The target is a protein from Alphaproteobacteria, in the sensors of blue-light using FAD (BLUF) superfamily.

Target sequence: MHRLVYFSNANLDLNLSAIEGMVEMSAERNRPRRISGALLYNGLNFLQILEGPRQALTPLYLQIRMDSRHSGVVKLVHERISMRSFPDWGMKLVCGAPEYVAVARETAPREGGLSAMVDGFFSVGQAAAFAEHR

Starting nanobody, numbered sequentially along the chain: QVQLVESGGGLVQAGGSLRLSCAASGYTSNIFAMGWFRQAPGKEREGVAAMFAKTGSTLYADSVKGRFTISRDKGKNTVYLQMDSLKPEDTATYYCAAMLFSRSRSDAVQWGQGTQVTVSS

Backbone model:
């Protein structure tokens, strides 16, 4: 069982309804492959968490890299896991308004590295991220 | 445009330590995370550690947890990777990366030039 996390720059032409439709179709296609996770969207970027068998994740990630709905895809993590954090959802969309950050924390298992990643991703939206944090 | 300059690579014996640094300069206000990636010959580039700009929260690859520590110097937009208990399998080119709030397809991640880390047994 593996977890793969990537970051990308979302295509600016996408609206939220299109992203929701993508996630629904992805959930249906991924469930038979035993792939689950979350797609996080903050209005500018995607952060996607994928969990499943290595043999299923590898070809899926290649397809994701070629998808025109985003660009600049970077794989942040590929790790072995003993237990899923998203066993029941298939693929869940988590949207990046500040009010959705609390919902994401409540619905995702509290795994230290995963929780930190969700918190960091949704703490964006400020123009001077590093400068403001000092 | 942000520029990243890495330093601190080198040759070290197994069990030894190195500290990598990465200074960010230029337009840094749109950085939401900085991190370290590595690439061994014949392998794809993999994430090692990252730090989110606003929260300071950190992420580590399982292969380096407990051995590597990412930290930062807020005053200079510099991140560090302290690498302890080094193993031969840590041998790679290490790249600093800045993950940007960018709407440009080519600007989602800025990469440094890389610094070589070689761990001899």
């Amino acid at each position: 069982m593996h977890r793969l996390v990537y970051f990308s720059n979302a295509n600016l032409d996408l609206n939220l309804s299109a992203i929701e439709g993508m996630v629904e179709m992805s959930a249906e296609r991924n469930r038979p492959r035993r792939i689950s996770g979350a797609l996080l969207y903050n209005g500018l970027n995607f952060l996607q968490i994928l969990e499943g068998p290595r043999q299923a994740l590898t070809p899926l990630y290649l397809q994701i890299r070629m998808d025109s709905r985003h660009s600049g895809v970077v794989k942040l993590v590929h790790e072995r896991i003993s237990m899923r954090s998203f066993p029941d959802w298939g693929m869940k969309l988590v949207c990046g308004a500040p009010e959705y950050v609390a919902v994401a924390r409540e619905t995702a298992p509290r795994e230290g590295g995963l929780s930190a990643m969700v918190d960091g991703f949704f703490s964006v939206g400020q123009a001077a991220a590093f400068a403001e944090h000092r | 445009q942000v520029q990243l300059v890495e330093s601190g690579g080198g040759l070290v014996q197994a069990g030894g330590s190195l500290r990598l640094s990465c200074a960010a300069s230029g337009y840094t206000s749109n950085i939401f995370a900085m991190g370290w990636f590595r690439q061994a010959p014949g392998k794809e580039r993999e994430g090692v550690a990252a730090m989110f700009a606003k929260t300071g929260s950190t992420l580590y690859a399982d292969s380096v947890k407990g051995r590597f520590t990412i930290s930062r110097d807020k005053g200079k937009n510099t991140v560090y990777l302290q690498m302890d208990s080094l193993k031969p399998e840590d041998t790679a080119t290490y790249y600093c990366a800045a993950m940007l709030f960018s709407r440009s397809r080519s600007d989602a991640v800025q990469w440094g030039q890389g610094t070589q880390v070689t761990v001899s047994s």

Every structure here is computed, and every binding outcome is inferred from those models rather than measured.

## Variant 1

We begin with I31L in CDR1 and F101I in CDR3. The starting nanobody cannot be placed reliably, so we have no earlier contacts to compare. The predicted effect is positive, and this becomes our working design. Leu31 makes no consistent contact, while Ile101 settles against the target's Phe7, Phe121 and Val124, hinting that this greasy surface helps anchor the loop.

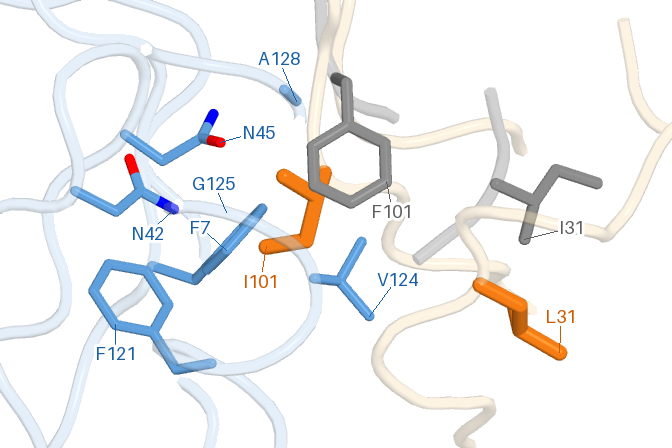
F101I and I31L near target Phe7, Phe121 and Val124, with old side chains gray, new ones orange and target residues blue. Here and below, any dashes link polar atoms that lie close in one sampled model; the discussion ignores those that don't recur across predictions.

## Variant 2

R105S and A108F change CDR3 residues that touch target Leu12 and Phe7, respectively. The calculation shows no clear preference, so we keep neither. Phe108 extends to target Ser8, Asn9 and Gly72, but Ser105 makes little contact and hydrogen bonds to target Asn9 and Arg80 disappear. Gains and losses may cancel.

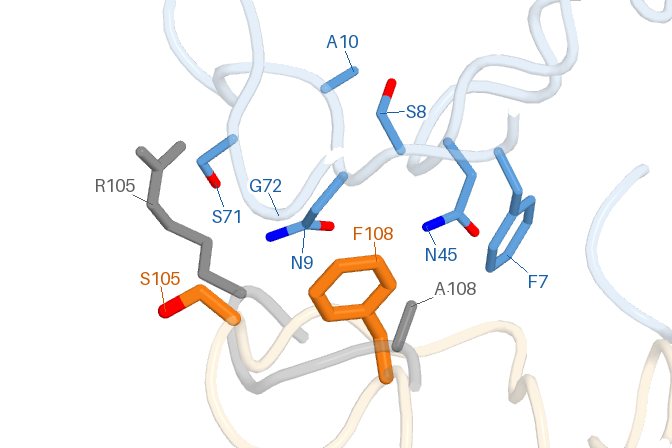
A108F and R105S beside target Phe7, Asn9 and Gly72.

## Variant 3

N30V replaces a CDR1 residue grazing target Val124, and R105M again removes the arginine beside target Leu12. Predicted binding is essentially unchanged. Val30 rests on Val124, while Met105 meets target Ser71 and hydrogen-bonds through its backbone to Asn9. Arginine seems dispensable at 105.

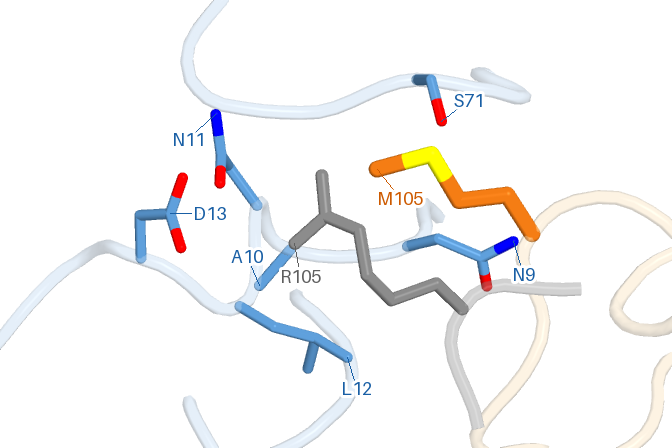
R105M near target Asn9, Leu12 and Ser71.

## Variant 4

Now come two acids, S57E in CDR2 and L100D in CDR3. Ser57 skims target Gly113 and Ala116, and Leu100 skims Phe7 and Asn45. The predicted effect is neutral, and the working design stands. Glu57 leans on Ala116 and Asp100 stays peripheral, probably leaving both charges exposed to water.

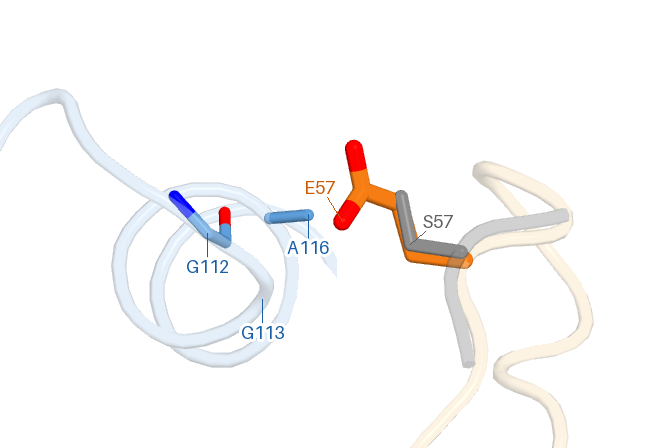
S57E beside target Gly112, Gly113 and Ala116.

## Variant 5

T55F enlarges a CDR2 residue lying on target Ala116, while L100V shortens the peripheral leucine. Again, the calculation sees little difference. Phe55 adds contact with target Asp119 and Val100 remains marginal, so extra contact alone need not help.

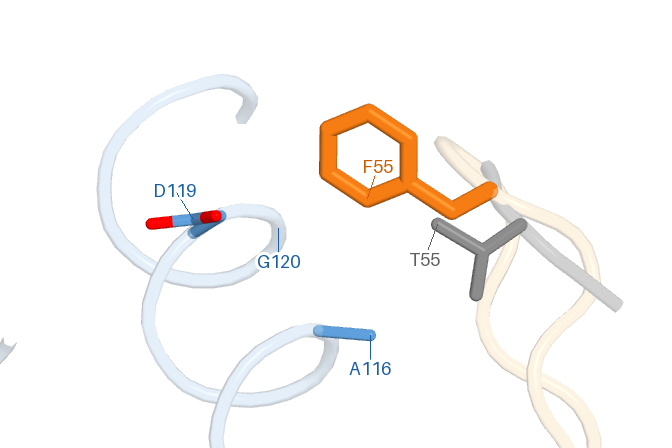
T55F beside target Ala116 and Asp119.

## Variant 6

T55S trims the threonine on target Ala116, and I101Y replaces the isoleucine against Phe7, Phe121 and Val124. This variant is predicted to bind more weakly, with no reliable placement. Tyrosine's hydroxyl may suit that nonpolar patch poorly, though serine could also be responsible.

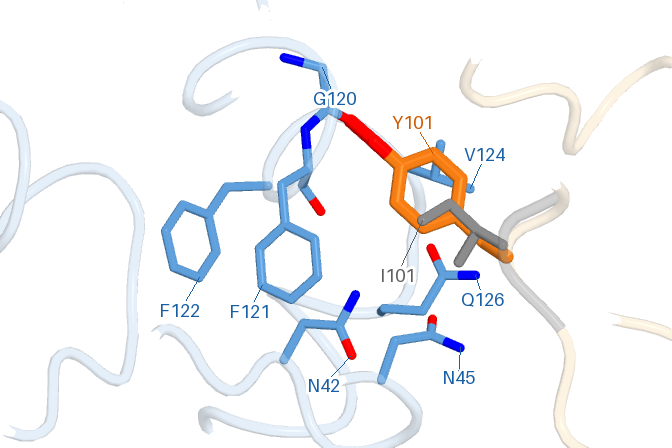
I101Y near target Phe121 and Val124.

## Variant 7

F32L and F52L remove two rings. In CDR1, Phe32 touches target Phe7, Leu47, Met117, Gly120 and Phe121; in CDR2, Phe52 touches Met117. The pair is strongly disfavored by the calculation, and the binding mode becomes uncertain. Changing both may disrupt the hydrophobic center of the interface.

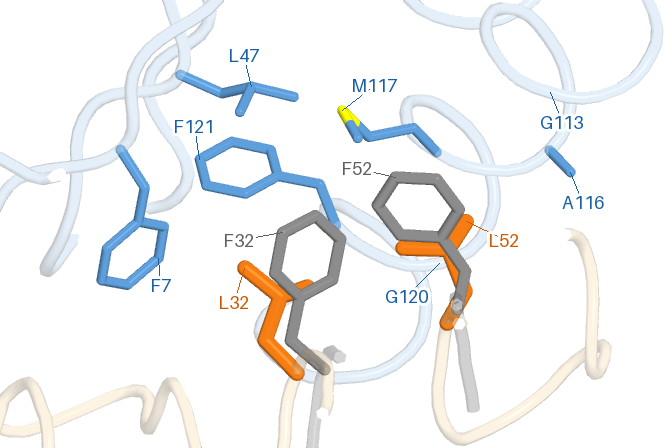
F32L and F52L near target Phe7, Met117 and Phe121.

## Variant 8

F32L returns, now with V109F, at a CDR3 residue touching target Val74. Predicted binding holds about level, and neither mutation is retained. Leu32 keeps only target Phe7 and Phe121, while Phe109 reaches both Val74 and Phe7. Either the new ring compensates, or the previous loss depended on F52L.

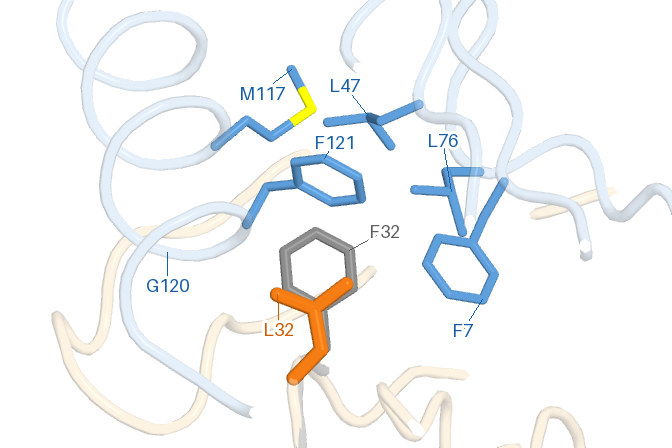
F32L near target Phe7, Leu47 and Phe121.

## Variant 9

T55V removes the hydroxyl beside target Ala116, and M99N changes a CDR3 methionine resting on target Phe7 and Leu76. The predicted effect is negative, and no dependable pose emerges. A short polar amide plausibly covers those hydrophobic residues poorly, but we cannot separate the two mutations.

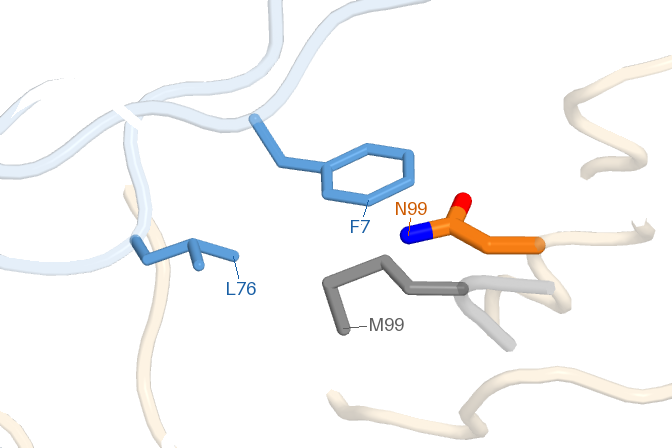
M99N beside target Phe7 and Leu76.

## Variant 10

S57G removes the side chain skimming target Gly113 and Ala116, and A108P replaces the alanine on target Phe7. The calculation favors this pair, giving us a new working design. Pro108 touches Phe7, Asn9 and Gly72, and the binder's Thr55 gains a hydrogen bond to the Ala116 backbone. Proline may stiffen CDR3, while glycine may let CDR2 settle.

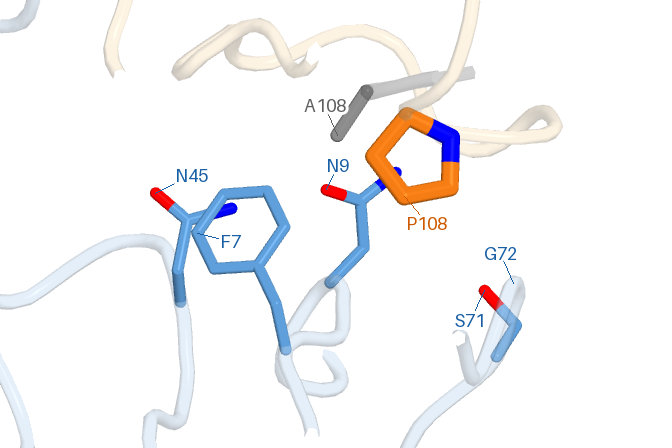
A108P beside target Phe7, Asn9 and Gly72.

## Variant 11

F52L revisits the ring on target Met117. Alongside it, R103T replaces a CDR3 arginine that touches target Leu44 and forms a salt bridge and backbone hydrogen bond with Glu132. Weaker binding is predicted. Leu52 touches Ala116 and Met117, but Thr103 has no lasting partner and Thr55 loses its hydrogen bond. Those lost interactions could explain the decline.

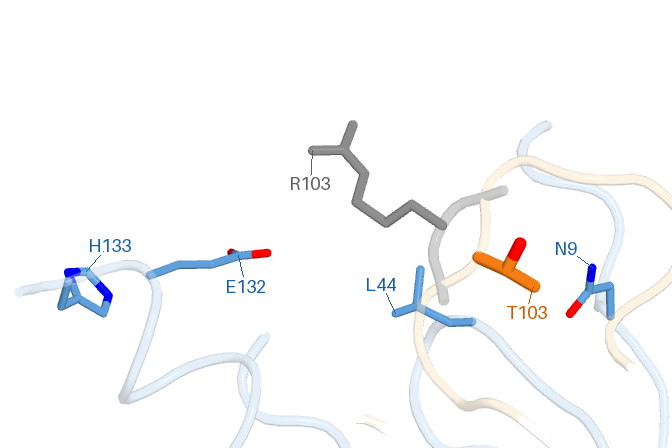
R103T near target Leu44 and Glu132.

## Variant 12

N30Y enlarges the residue brushing target Val124 and Ala128, and P108L replaces the proline against Phe7, Asn9 and Gly72. The calculation disfavors the variant. Tyr30 adds little, Leu108 trades Gly72 for Ser8, and the binder's Asp62 loses its hydrogen bond to target Arg80. Proline's rigidity may be missed.

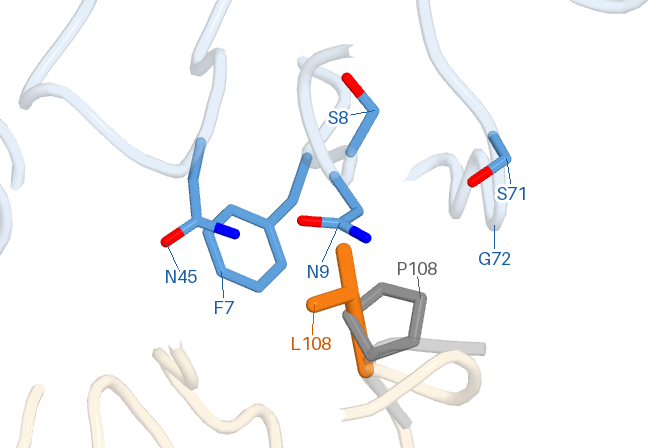
P108L near target Phe7, Ser8 and Asn9.

## Variant 13

Both mutations lie in CDR2. T55I removes the hydroxyl available to the target's Ala116 backbone, and L59G removes the side chain on target Val77. The predicted effect is strongly negative, leaving the pose unresolved. Losing polar and hydrophobic anchors together may unseat the loop.

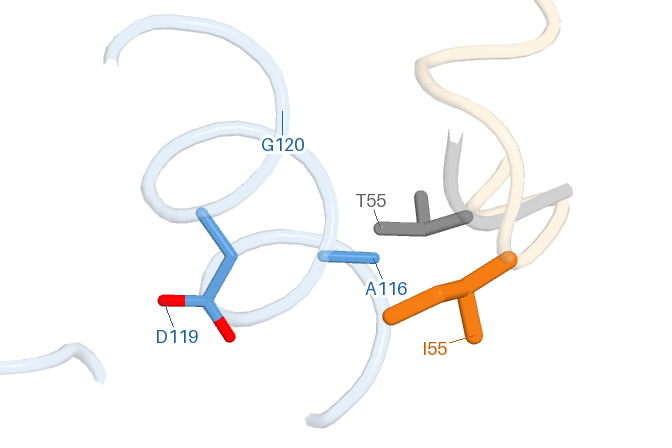
T55I beside target Ala116 and Asp119.

## Variant 14

K54S shortens a CDR2 lysine lying against target Ser123. I101F restores the original ring where isoleucine touches target Phe7, Leu44, Asn45, Val124, Gly125 and Ala128. This variant is predicted to bind much more tightly, and we carry it forward. Ser54 hydrogen-bonds to Ser123, and Phe101 concentrates on Phe121 and Val124. Either could contribute, although Phe101 was not enough to place the starting nanobody.

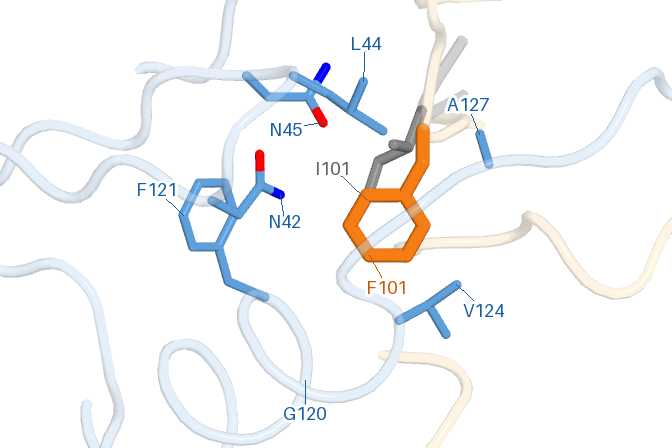
I101F near target Phe121 and Val124.

## Variant 15

L31I restores the original residue at a position without steady contacts, and F52A shrinks the ring on target Met117. The predicted effect is positive, so the working design takes both. Ile31 just reaches target Ala128, and Ala52 still touches Met117. The binder's Phe32 and Leu59 now reach Met117 too, with Leu59 also meeting target Val5. Alanine may make room for its neighbors.

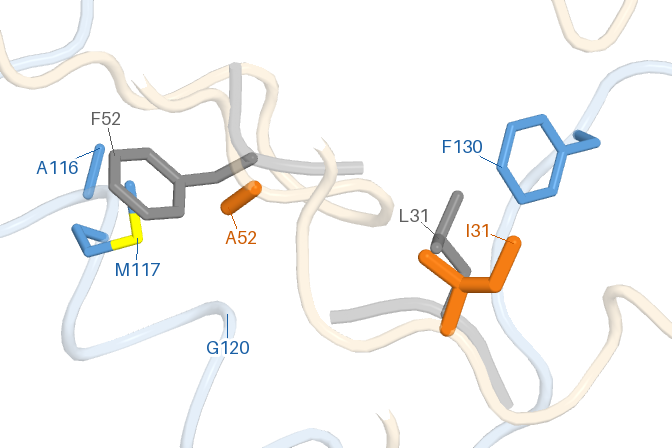
F52A and L31I with target Ala116, Met117 and Phe130.

## Variant 16

A52F and G57S put back two starting residues. Ala52 touches target Met117, while Gly57 lightly contacts Gly112, Gly113, Ala116 and Met117. Much weaker binding is predicted. Phe52 meets Met117 and Gly120, and Ser57 meets Ala116, but the binder's Phe32 loses target Leu47, Met117 and Gly120. The added bulk appears to displace Phe32.

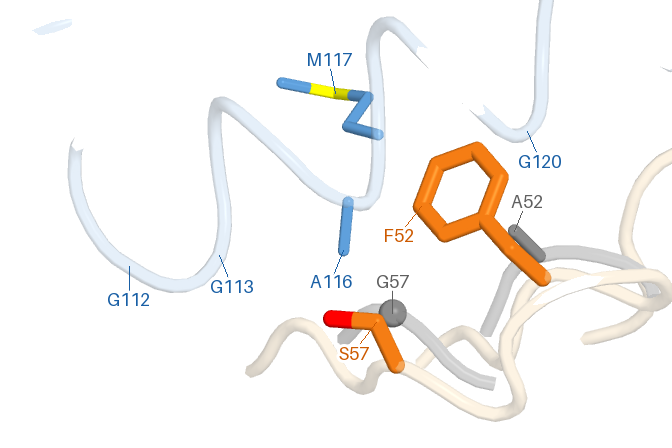
A52F and G57S near target Ala116, Met117 and Gly120.

## Variant 17

L59V shortens the leucine spanning target Val5, Val77, Leu114 and Met117, and F101M replaces the ring on Phe121 and Val124. The pair is disfavored by the calculation. Val59 loses Val5, Met101 shifts from Phe121 toward target Asn42 and Leu44, and the binder's Asp62 loses backbone partners at target His78 and Arg80. Both replacements may fill their sites less well.

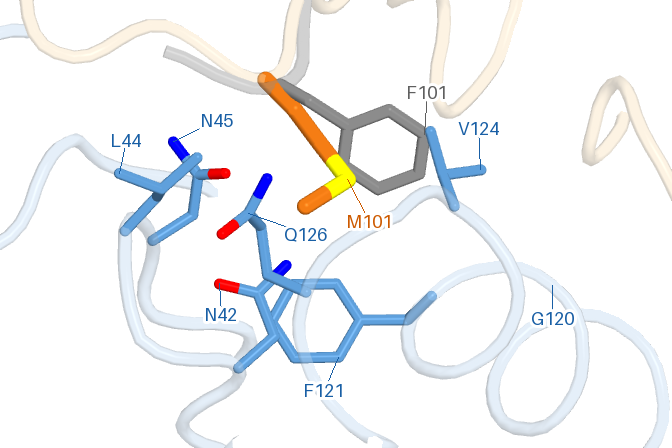
F101M near target Asn42, Leu44, Phe121 and Val124.

## What the predictions favor

Variant 15 is the best overall. It differs from the start by F52A, K54S, S57G and A108P, has a confidently modelled interface, and is predicted to bind far more tightly.

Final nanobody: QVQLVESGGGLVQAGGSLRLSCAASGYTSNIFAMGWFRQAPGKEREGVAAMAASTGGTLYADSVKGRFTISRDKGKNTVYLQMDSLKPEDTATYYCAAMLFSRSRSDPVQWGQGTQVTVSS

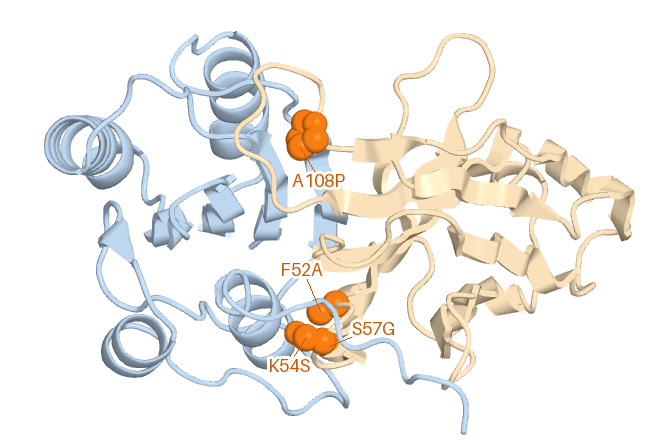
The final complex, with the target pale blue, the binder pale orange and side chains that differ from the start as orange spheres.

The predictions favor hydrophobic coverage of the target's strands and neighboring helix. The binder's Phe32 spans Phe7, Leu47, Met117 and Phe121; Leu59 bridges Val5, Val77, Leu114 and Met117; Met99 covers Phe7 and Leu76; and Phe101 meets Phe121 and Val124. Small residues at binder positions 52 and 57 seem to allow this fit, with Pro108 compact against target Phe7.

Around that center, the models favor well-placed polar groups: binder Ser54 to target Ser123, Thr55 to the Ala116 backbone, and the CDR3 backbone to Asn9 and Asn45. The framework joins in, with binder Asp62 hydrogen-bonding to the backbone of target His78 and Arg80, and Glu44 and Lys65 pairing with target Arg65 and Glu79.

Because mutations came in pairs, individual preferences remain inferences. Still, the predictions argue against crowding binder positions 52 and 57, shortening Leu59, replacing Arg103 or Pro108, or putting polar side chains at 99 and 101.